# Fitting an antibody to the charged helices of a CipC-like protein

A surface rich in charged side chains poses a chemical problem for an antibody. Polar groups give up water when they are buried, and opposite charges can sit so close together that a side chain approaching one also meets the other. The target here, a CipC-like antibiotic response protein from the leotiomyceta fungi, offered such a site: mostly helical, with lysines, arginine and acidic residues interspersed among small and nonpolar ones. All structures and binding effects described here were predicted in silico, and none was measured.

Target sequence: MGFWDKNEDKYQQVYENDNFEENKSSFGHELIAGGAAFAGFKAFEDHQRKEGKPVSHQFAKELLAGFAGAEVDKLAETKGEDWFDREKAQHEAKKQAEHMYDEHYVNGQGANQYDPNQYGRPEHFDRRGW

Starting antibody Fv: VH: EVKLLESGGGLVKPGGSLKLSCTASGITLGNAHTSWVRQIPEKRLEWVASITGVGFPTYPDSVAGRFTISRDNVRNILYLQMSSLRSEDTALYYCARGVSMRYWGQGTLVTVSS VL: DIVMTQAAFSNPVTLGTSASISCRSTKSVDLLFLSGLLYWYLQKPGQSPQLLIYQTSNRASGVPNRFSSSGSGTDFTLRISRVEAEDVGVYYCAQDDGLVYTFGGGTKLEIK

Predicted complex (target, then binder):
């Protein structure tokens, strides 16, 4: 299943769309949430890899959900609160980010905890030159 | 009209506790990123807590474990529970709404002194 | 930890001329949509801070177009054209990495 691929596509549609404002009526909370989950995951990785300390999956996923939710908050403040259902987008972004975490670290790497010294960040960021 | 109003500041001894409140009118806090920022008079601003729209709290190392941010969405109130207070926590404490901190209150003064 | 550095005072300016205020970070703030995570605030004497610029270059609602901001990576500049008396105060930059905020030390704008 490609949570990473799906949400990267949503990120492109929300963040890299030169005509975003012309097409706002076609954006729902799920598109916003997927894009925010992808962007929020990048922020989470940058934050956590500065210190490099291992943490439990539970802690990592809670922090990741915080970054994803904050990204929805930024979109609402930038694009306008009437563009999408903010509360639904915040909730969905958390779920999508947690699915992406499980896909990469739990299922993909077999990791017992989030450990930036043992496990590389998702390759999707490297392929984008991030 | 959007207004944020802080309260609950005062004089407290080192090691003591205080709970600050920020009431909001004209805007909701419940789905919004909200923060506490402090300032020693004529000195820099220092971020001390945030809570995201979904309720995730964050803190700098200087207050982690001592301060707890929370929000009552029904009453539209943001809180900061401060414990194990130190003299360096003496400051004017502002609440702010938004990731960009678009809206600020006027602050409530906390003085930690023997 | 990221540190945001500002000079404590601007070069004094004459009313009606331009001023520039610099902000430098110890780590890049330039990523994704998150590259616009730099903020500028003005604190006028006796007042709470007010948002001027968000996401590096976007003016907050009600902020005159004589305020502009630019920069990327570690170096950011707030520019004020045609400085007015009401622009007096302390200008803070701030960055957020998604959840954690760091403020600069503030730059006091001085008028000759």
């Amino acid at each position: 299943m490609g949570f990473w691929d799906k949400n990267e596509d949503k990120y492109q549609q929300v963040y890299e769309n030169d005509n975003f404002e012309e097409n706002k009526s076609s954006f729902g909370h799920e598109l916003i949430a997927g894009g925010a989950a992808f962007a929020g995951f990048k922020a989470f990785e940058d934050h956590q890899r500065k210190e490099g300390k291992p943490v439990s999956h539970q802690f990592a996923k809670e922090l990741l959900a915080g970054f994803a939710g904050a990204e929805v908050d930024k979109l609402a403040e930038t694009k306008g609160e009437d563009w999408f259902d903010r509360e639904k987008a915040q909730h969905e972004a958390k779920k999508q980010a947690e699915h992406m975490y499980d896909e990469h670290y739990v299922n993909g790497q077999g990791a017992n905890q989030y450990d930036p010294n043992q496990y590389g960040r998702p390759e999707h960021f490297d392929r984008r030159g991030w | 009209e959007v207004k944020l109003l802080e309260s609950g500041g005062g004089l407290v001894k080192p090691g003591g506790s205080l709970k600050l409140s920020c009431t909001a009118s004209g805007i909701t806090l419940g789905n919004a990123h909200t923060s506490w920022v402090r300032q020693i008079p004529e000195k820099r601003l220092e971020w001390v807590a945030s809570i995201t729209g979904v309720g995730f709290p964050t803190y700098p190392d200087s207050v982690a474990g001592r301060f707890t941010i929370s929000r009552d969405n029904v009453r539209n109130i943001l809180y900061l529970q401060m414990s194990s207070l130190r003299s360096e926590d003496t400051a004017l404490y502002y609440c702010a709404r938004g990731v960009s901190m678009r809206y600020w209150g006027q602050g409530t003064l906390v003085t930690v002194s023997s | 930890d990221i540190v945001m550095t500002q000079a404590a005072f601007s070069n004094p300016v004459t009313l009606g001329t331009s001023a520039s205020i610099s902000c430098r970070s110890t780590k890049s703030v330039d990523l994704l949509f998150l590259s616009g995570l730099l903020y500028w605030y003005l604190q006028k004497p006796g007042q709470s801070p007010q948002l001027l610029i968000y996401q590096t270059s976007n003016r907050a609602s009600g902020v005159p177009n004589r305020f502009s901001s630019s920069g990327s990576g570690t170096d950011f500049t707030l520019r004020i054209s045609r400085v007015e008396a009401e622009d007096v105060g302390v200008y803070y930059c701030a960055q957020d990495d998604g959840l954690v905020y760091t403020f600069g030390g503030g730059t006091k704008l001085e008028i000759k």

Antibody residues are labelled HC (heavy chain) or LC (light chain), and unlabelled residues belong to the target. Numbering runs sequentially along each chain. Each variant was built on the best design so far, called the reference, and compared with it.

## The starting contacts of CDR-H2 and CDR-L2

The first variant combined HC Phe56 to Asn with LC Gln55 to Ile, and it underperformed the reference in silico by a wide margin. HC Phe56 had rested against the target's Glu62, Leu63 and Gly66, while LC Gln55 had hydrogen-bonded to Thr78. The variant could not be placed reliably on the target, so its contacts were unknown. Losing either the aromatic surface or the polar amide could have been responsible.

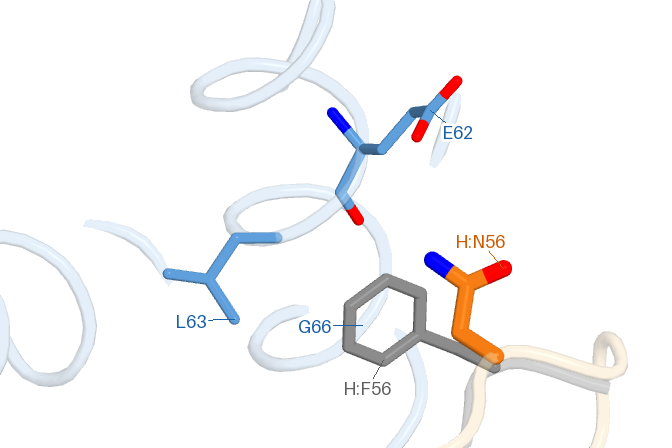
HC Phe56 to Asn near Glu62, Leu63 and Gly66, with the variant laid onto the earlier design's pose and the old side chain in gray, the new one in orange and target residues in blue. Only one of the repeated predictions is pictured each time, with dashes for its possible hydrogen bonds; the discussion ignores those that don't recur across predictions.

Swapping HC Gly53 to Asp alone underperformed heavily in silico. The glycine backbone had hydrogen-bonded to Asp73, whereas the aspartate formed a salt bridge with Lys94. Around it, HC Val54 moved from Gln90 to Lys94, HC Phe56 left Gly66, and HC Arg97 lost its salt bridge with Glu81. The new ion pair apparently came at the price of disturbing its surroundings, and the starting design remained the reference.

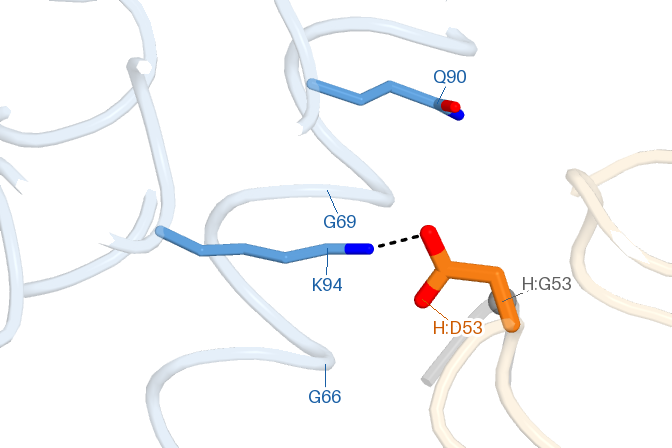
HC Gly53 to Asp with Gly66, Gly69, Gln90 and Lys94, showing the old binder laid onto the new pose.

## CDR-L3 and the hydrophobic side chains of CDR-H2 and CDR-L1

With LC Gly98 to Leu, the antibody outperformed the reference in silico. The glycine had only grazed Phe67, Ala70 and Lys74, but leucine packed against Ala43, Asp46, His47 and Phe67. LC Gln55 also gained a hydrogen bond to the backbone of Lys74, although LC Leu99 lost Gly66. Leucine probably filled space that glycine had left open, covering nonpolar surface without burying a new polar group. This variant became the reference.

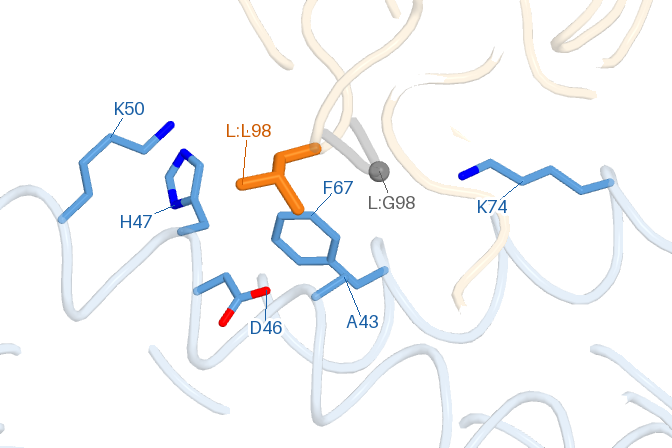
LC Gly98 to Leu among Ala43, Asp46, His47, Lys50, Phe67 and Lys74.

Next came HC Val54 to Leu together with LC Phe33 to Met, a pair that outperformed the reference in silico. Both positions kept their partners: Gln90 for HC Leu54, and Lys42 and Trp130 for LC Met33. Elsewhere, HC Arg102 and LC Tyr54 gained hydrogen bonds to the backbones of Gly80 and Lys79, respectively. The longer leucine and the flexible methionine may have let the antibody settle more comfortably, though their contributions could not be separated. Both swaps were carried forward.

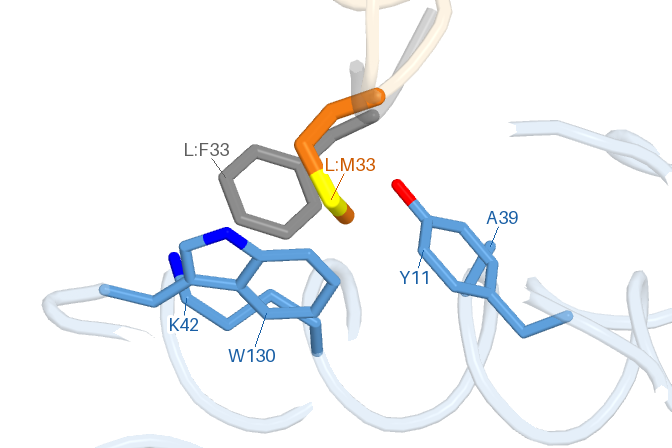
LC Phe33 to Met beside Tyr11, Ala39, Lys42 and Trp130.

## CDR-H2 and its light-chain counterparts across the site

The variant carrying HC Leu54 to Asn and LC Leu37 to Phe underperformed in silico and was set aside. HC Asn54 exchanged packing on Gln90 for a hydrogen bond to the backbone of Ala65. LC Phe37 lay against Lys74, which the leucine had hardly reached. Meanwhile, the hydrogen bonds from HC Arg102 to Gly80 and from LC Gln55 to Lys74 disappeared. The new contacts seemed not to repay these losses, but neither swap could be blamed individually.

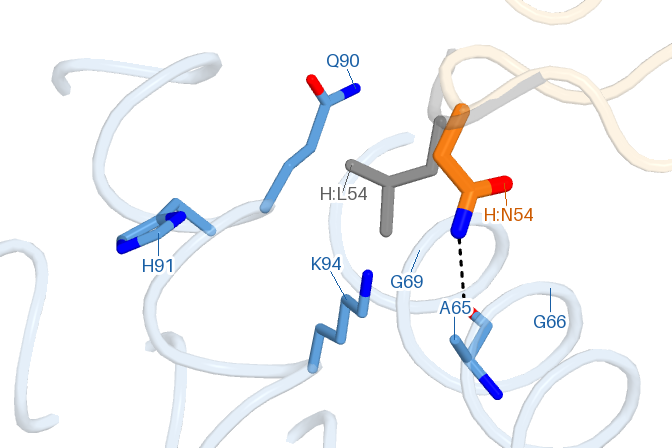
HC Leu54 to Asn with Ala65, Gly66, Gly69, Gln90, His91 and Lys94.

Pairing HC Gly53 to Arg with LC Tyr54 to Trp underperformed severely in silico. HC Gly53 had sat at the fringe of Asp73 and Gln90. LC Tyr54, a framework residue, had packed on Thr78 and hydrogen-bonded to the backbones of Thr78 and Lys79. No dependable pose emerged, and both swaps were dropped. Since variants with either charge at HC position 53 had fared badly, that spot may have needed glycine's small size or backbone freedom, although the tryptophan confounded this test.

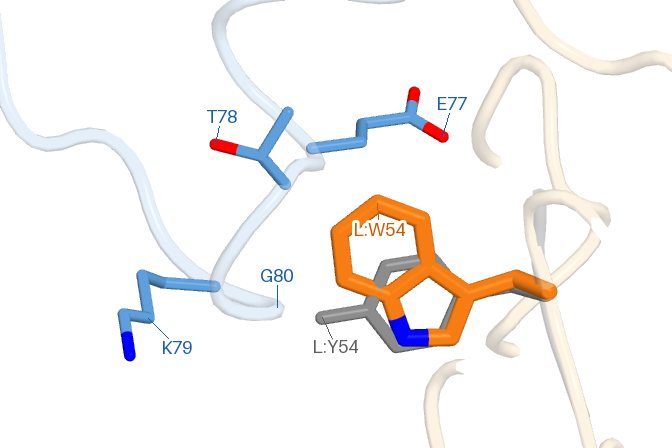
LC Tyr54 to Trp near Glu77, Thr78, Lys79 and Gly80, with the variant laid onto the earlier design's pose.

On its own, HC Thr52 to Asn underperformed the reference in silico. Threonine had only brushed Gly66, while asparagine hydrogen-bonded to its backbone, and the backbone of HC Asn31 picked up a bond to Arg86. However, HC Arg102 and LC Tyr54 lost their bonds to Gly80 and Lys79. A local gain may thus have been outweighed by a poorer fit at that target loop. The reference was unchanged.

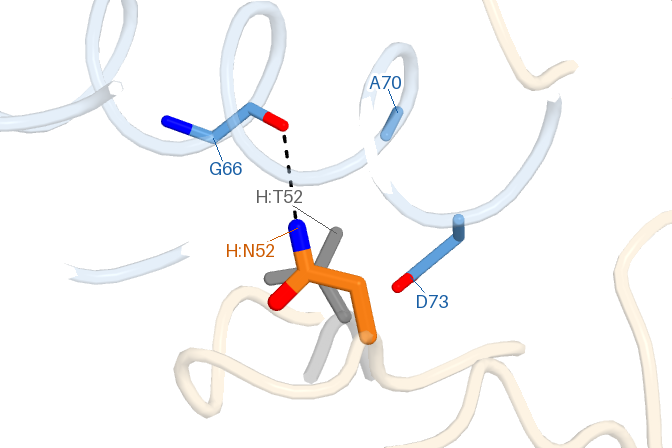
HC Thr52 to Asn beside Gly66, Ala70 and Asp73.

## CDR-H1, the light-chain loops and the adjoining framework

HC Ala32 to Gly combined with LC Leu32 to Val performed about level with the reference in silico. HC position 32 made only glancing contact before and after. LC Val32 stayed near Tyr11 but lacked the backbone hydrogen bond that the leucine had made to it. HC His33 gained a backbone hydrogen bond to Asp73, while HC Arg102 lost its bond to Gly80. These changes may have roughly cancelled, and neither swap was kept.

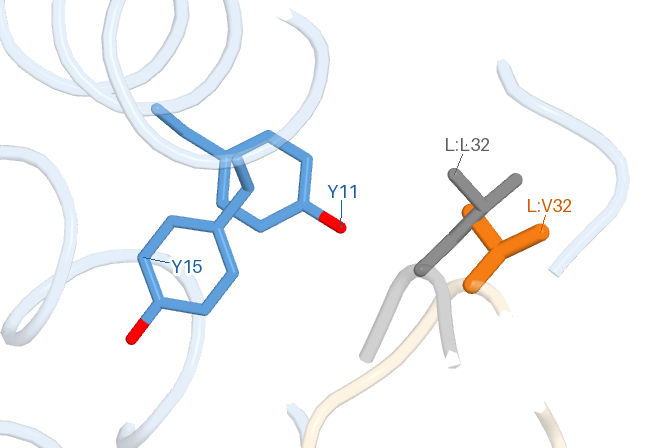
LC Leu32 to Val beside Tyr11 and Tyr15.

A variant joining LC Tyr54 to Trp with LC Leu99 to Glu underperformed in silico and was not adopted. LC Trp54 packed on Glu77 and Thr78, but without the tyrosine's hydrogen bonds to the target backbone. LC Glu99 kept the leucine's contact with Phe67, added Ala70 and formed a salt bridge with Lys74. HC Arg102 and LC Gln55 lost their bonds to Gly80 and Lys74. The missing bonds, or the cost of holding a carboxylate against nonpolar residues, could explain the result. Because the tryptophan allowed a pose here, suspicion for the earlier loss of one fell more on HC Arg53.

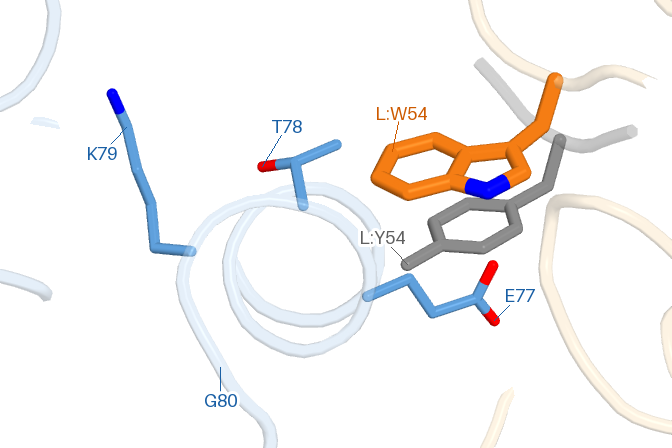
LC Tyr54 to Trp with Glu77, Thr78, Lys79 and Gly80.

Changing LC Leu98 to Gly, a return to the starting residue, underperformed in silico. Packing on Ala43, Asp46, His47 and Phe67 gave way to faint contact with Phe67, Ala70 and Lys74, and the backbone-directed hydrogen bonds to Lys74, Lys79 and Gly80 were lost. Gains elsewhere, including a bond from LC Asp97 to His47, did not appear to compensate. LC Leu98 stayed, now supported by single swaps in both directions.

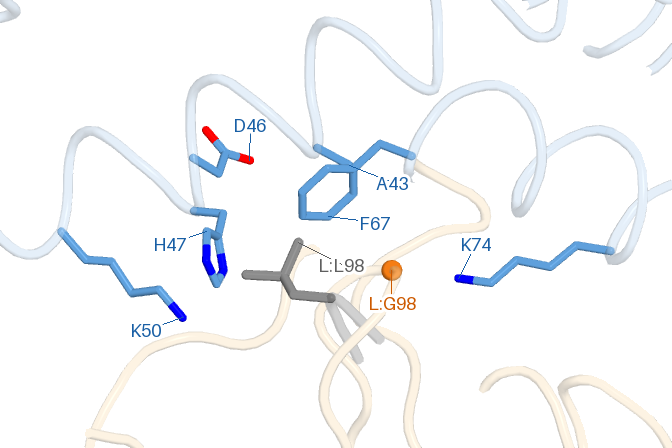
LC Leu98 to Gly among Ala43, Asp46, His47, Lys50, Phe67 and Lys74.

## The heavy-chain loops around Asp73, Glu77 and Arg86

When HC Thr52 to Asn was paired with HC Gly98 to Asp, the variant outperformed the reference in silico. HC Asn52 made only light contact with Gly66, Gly69, Ala70 and Asp73. HC Asp98 formed a salt bridge with Arg86 and packed against Glu77, which the glycine had scarcely touched, despite their like charges. HC Leu54 added His91, while HC Val99 lost Asp73 and LC Tyr54 lost its bond to Lys79.

Since HC Asn52 alone had underperformed on the same reference, the aspartate was the likelier source of the gain, though it was never tested alone. Its neighbour HC Arg97 had lain close to Arg86 in the starting design, so a negative charge may have eased that repulsion. Both swaps entered the new reference.

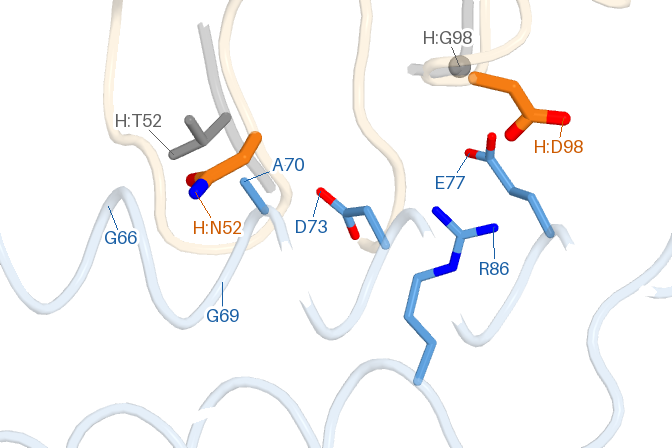
HC Thr52 to Asn and HC Gly98 to Asp with Gly66, Gly69, Ala70, Asp73, Glu77 and Arg86.

The combination of HC His33 to Arg and LC Leu32 to Phe greatly underperformed in silico and was discarded. Histidine had packed on Asp73, but arginine made no salt bridge there and only skimmed Asp73 and Arg86. LC Phe32 gave up the backbone hydrogen bond to Tyr11 and packed on Ala39, Lys42 and Trp130. LC Leu98 shifted from Ala43 toward Ala70 and Lys74. The bulkier side chains may have displaced the antibody, though the contacts did not reveal which mattered more.

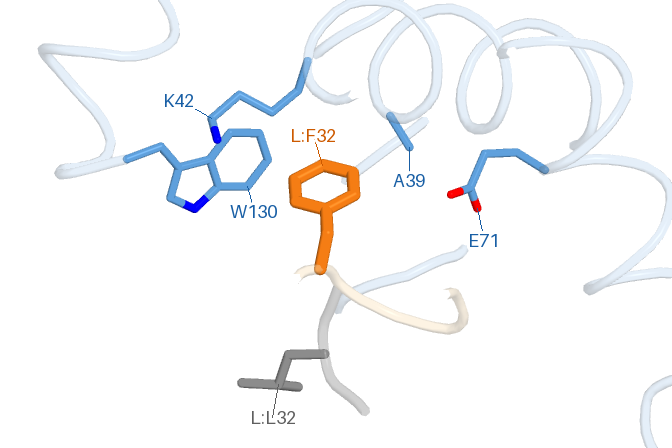
LC Leu32 to Phe with Ala39, Lys42, Glu71 and Trp130, showing the old binder laid onto the new pose.

The single swap HC Val99 to Leu underperformed in silico. The backbone hydrogen bond to Glu77 and the packing on Lys74 survived, but the side chain traded Glu77 for Asp73. HC His33 lost Asp73, LC Met33 lost Trp130, and LC Leu34 lost its backbone bond to Lys74, although LC Leu37 now reached that lysine. The larger side chain probably crowded its neighbours, and valine was retained.

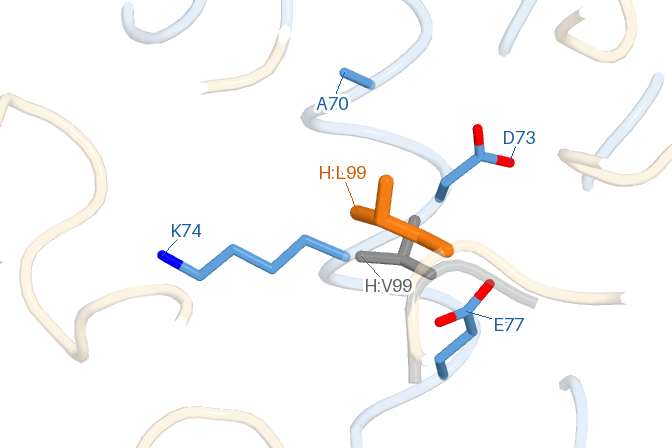
HC Val99 to Leu with Ala70, Asp73, Lys74 and Glu77.

With HC Leu54 to Ser and HC Val99 to Ile together, the design underperformed markedly in silico. Serine hardly reached Gln90, whereas leucine had packed on Gln90 and His91. Isoleucine kept the valine's contacts and added Ala70 and Asp73, yet HC His33 again lost Asp73. HC Arg102 also left Gly80, and LC Leu32 lost its bond to Tyr11. Lost packing at HC position 54 and crowding at HC position 99 could both have contributed. Neither swap was kept.

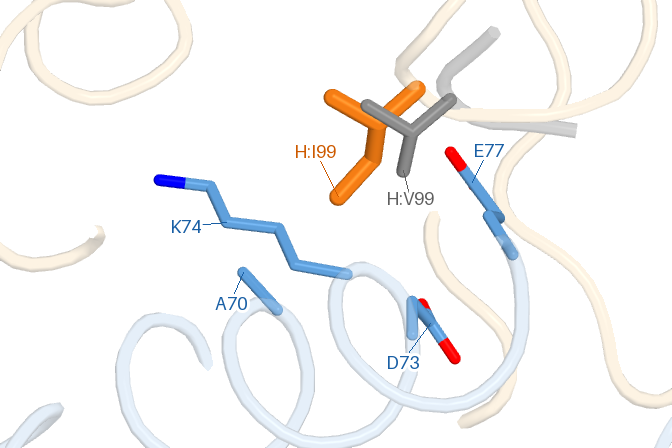
HC Val99 to Ile with Ala70, Asp73, Lys74 and Glu77.

## What the target wanted from a binder

The best design carried HC Thr52 to Asn, HC Val54 to Leu, HC Gly98 to Asp, LC Phe33 to Met and LC Gly98 to Leu. It far outperformed the starting antibody in silico, and its interface was predicted with confidence.

Final antibody Fv: VH: EVKLLESGGGLVKPGGSLKLSCTASGITLGNAHTSWVRQIPEKRLEWVASINGLGFPTYPDSVAGRFTISRDNVRNILYLQMSSLRSEDTALYYCARDVSMRYWGQGTLVTVSS VL: DIVMTQAAFSNPVTLGTSASISCRSTKSVDLLMLSGLLYWYLQKPGQSPQLLIYQTSNRASGVPNRFSSSGSGTDFTLRISRVEAEDVGVYYCAQDDLLVYTFGGGTKLEIK

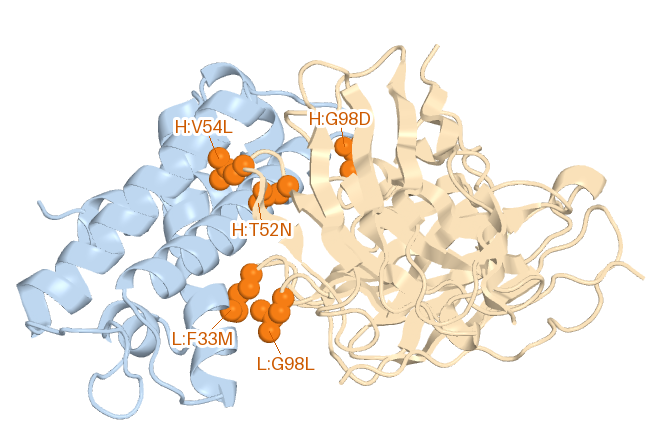
The whole final complex, with the target in pale blue, the binder in pale orange and the side chains that differ from the start as orange spheres.

The predictions favored hydrophobic side chains sized to the available space. The clearest case was LC Leu98, against the target's Ala43 and Phe67. HC Val99, between Lys74 and Glu77, did better than variants with larger residues. With evidence only from paired swaps, the predictions also favored HC Leu54 on Gln90 and His91, LC Met33 on Lys42 and Trp130, HC Phe56 on Leu63 and Gly66, and LC Leu99 on Phe67.

Among polar groups, they favored an acid at HC position 98 facing Arg86, in the company of HC Asn52. They also leaned toward keeping HC His33 against Asp73, and LC Tyr54 and LC Gln55 as hydrogen-bond partners around Thr78. The backbone of HC Val99 and the untested HC Ser100 held Glu77 in both the starting and final models.

The predictions argued against replacing HC Gly53 with a charged residue, enlarging HC Val99, or putting a small polar residue at HC position 54. A new salt bridge or hydrogen bond did not by itself signal better predicted binding, since several variants gained one while losing established contacts elsewhere.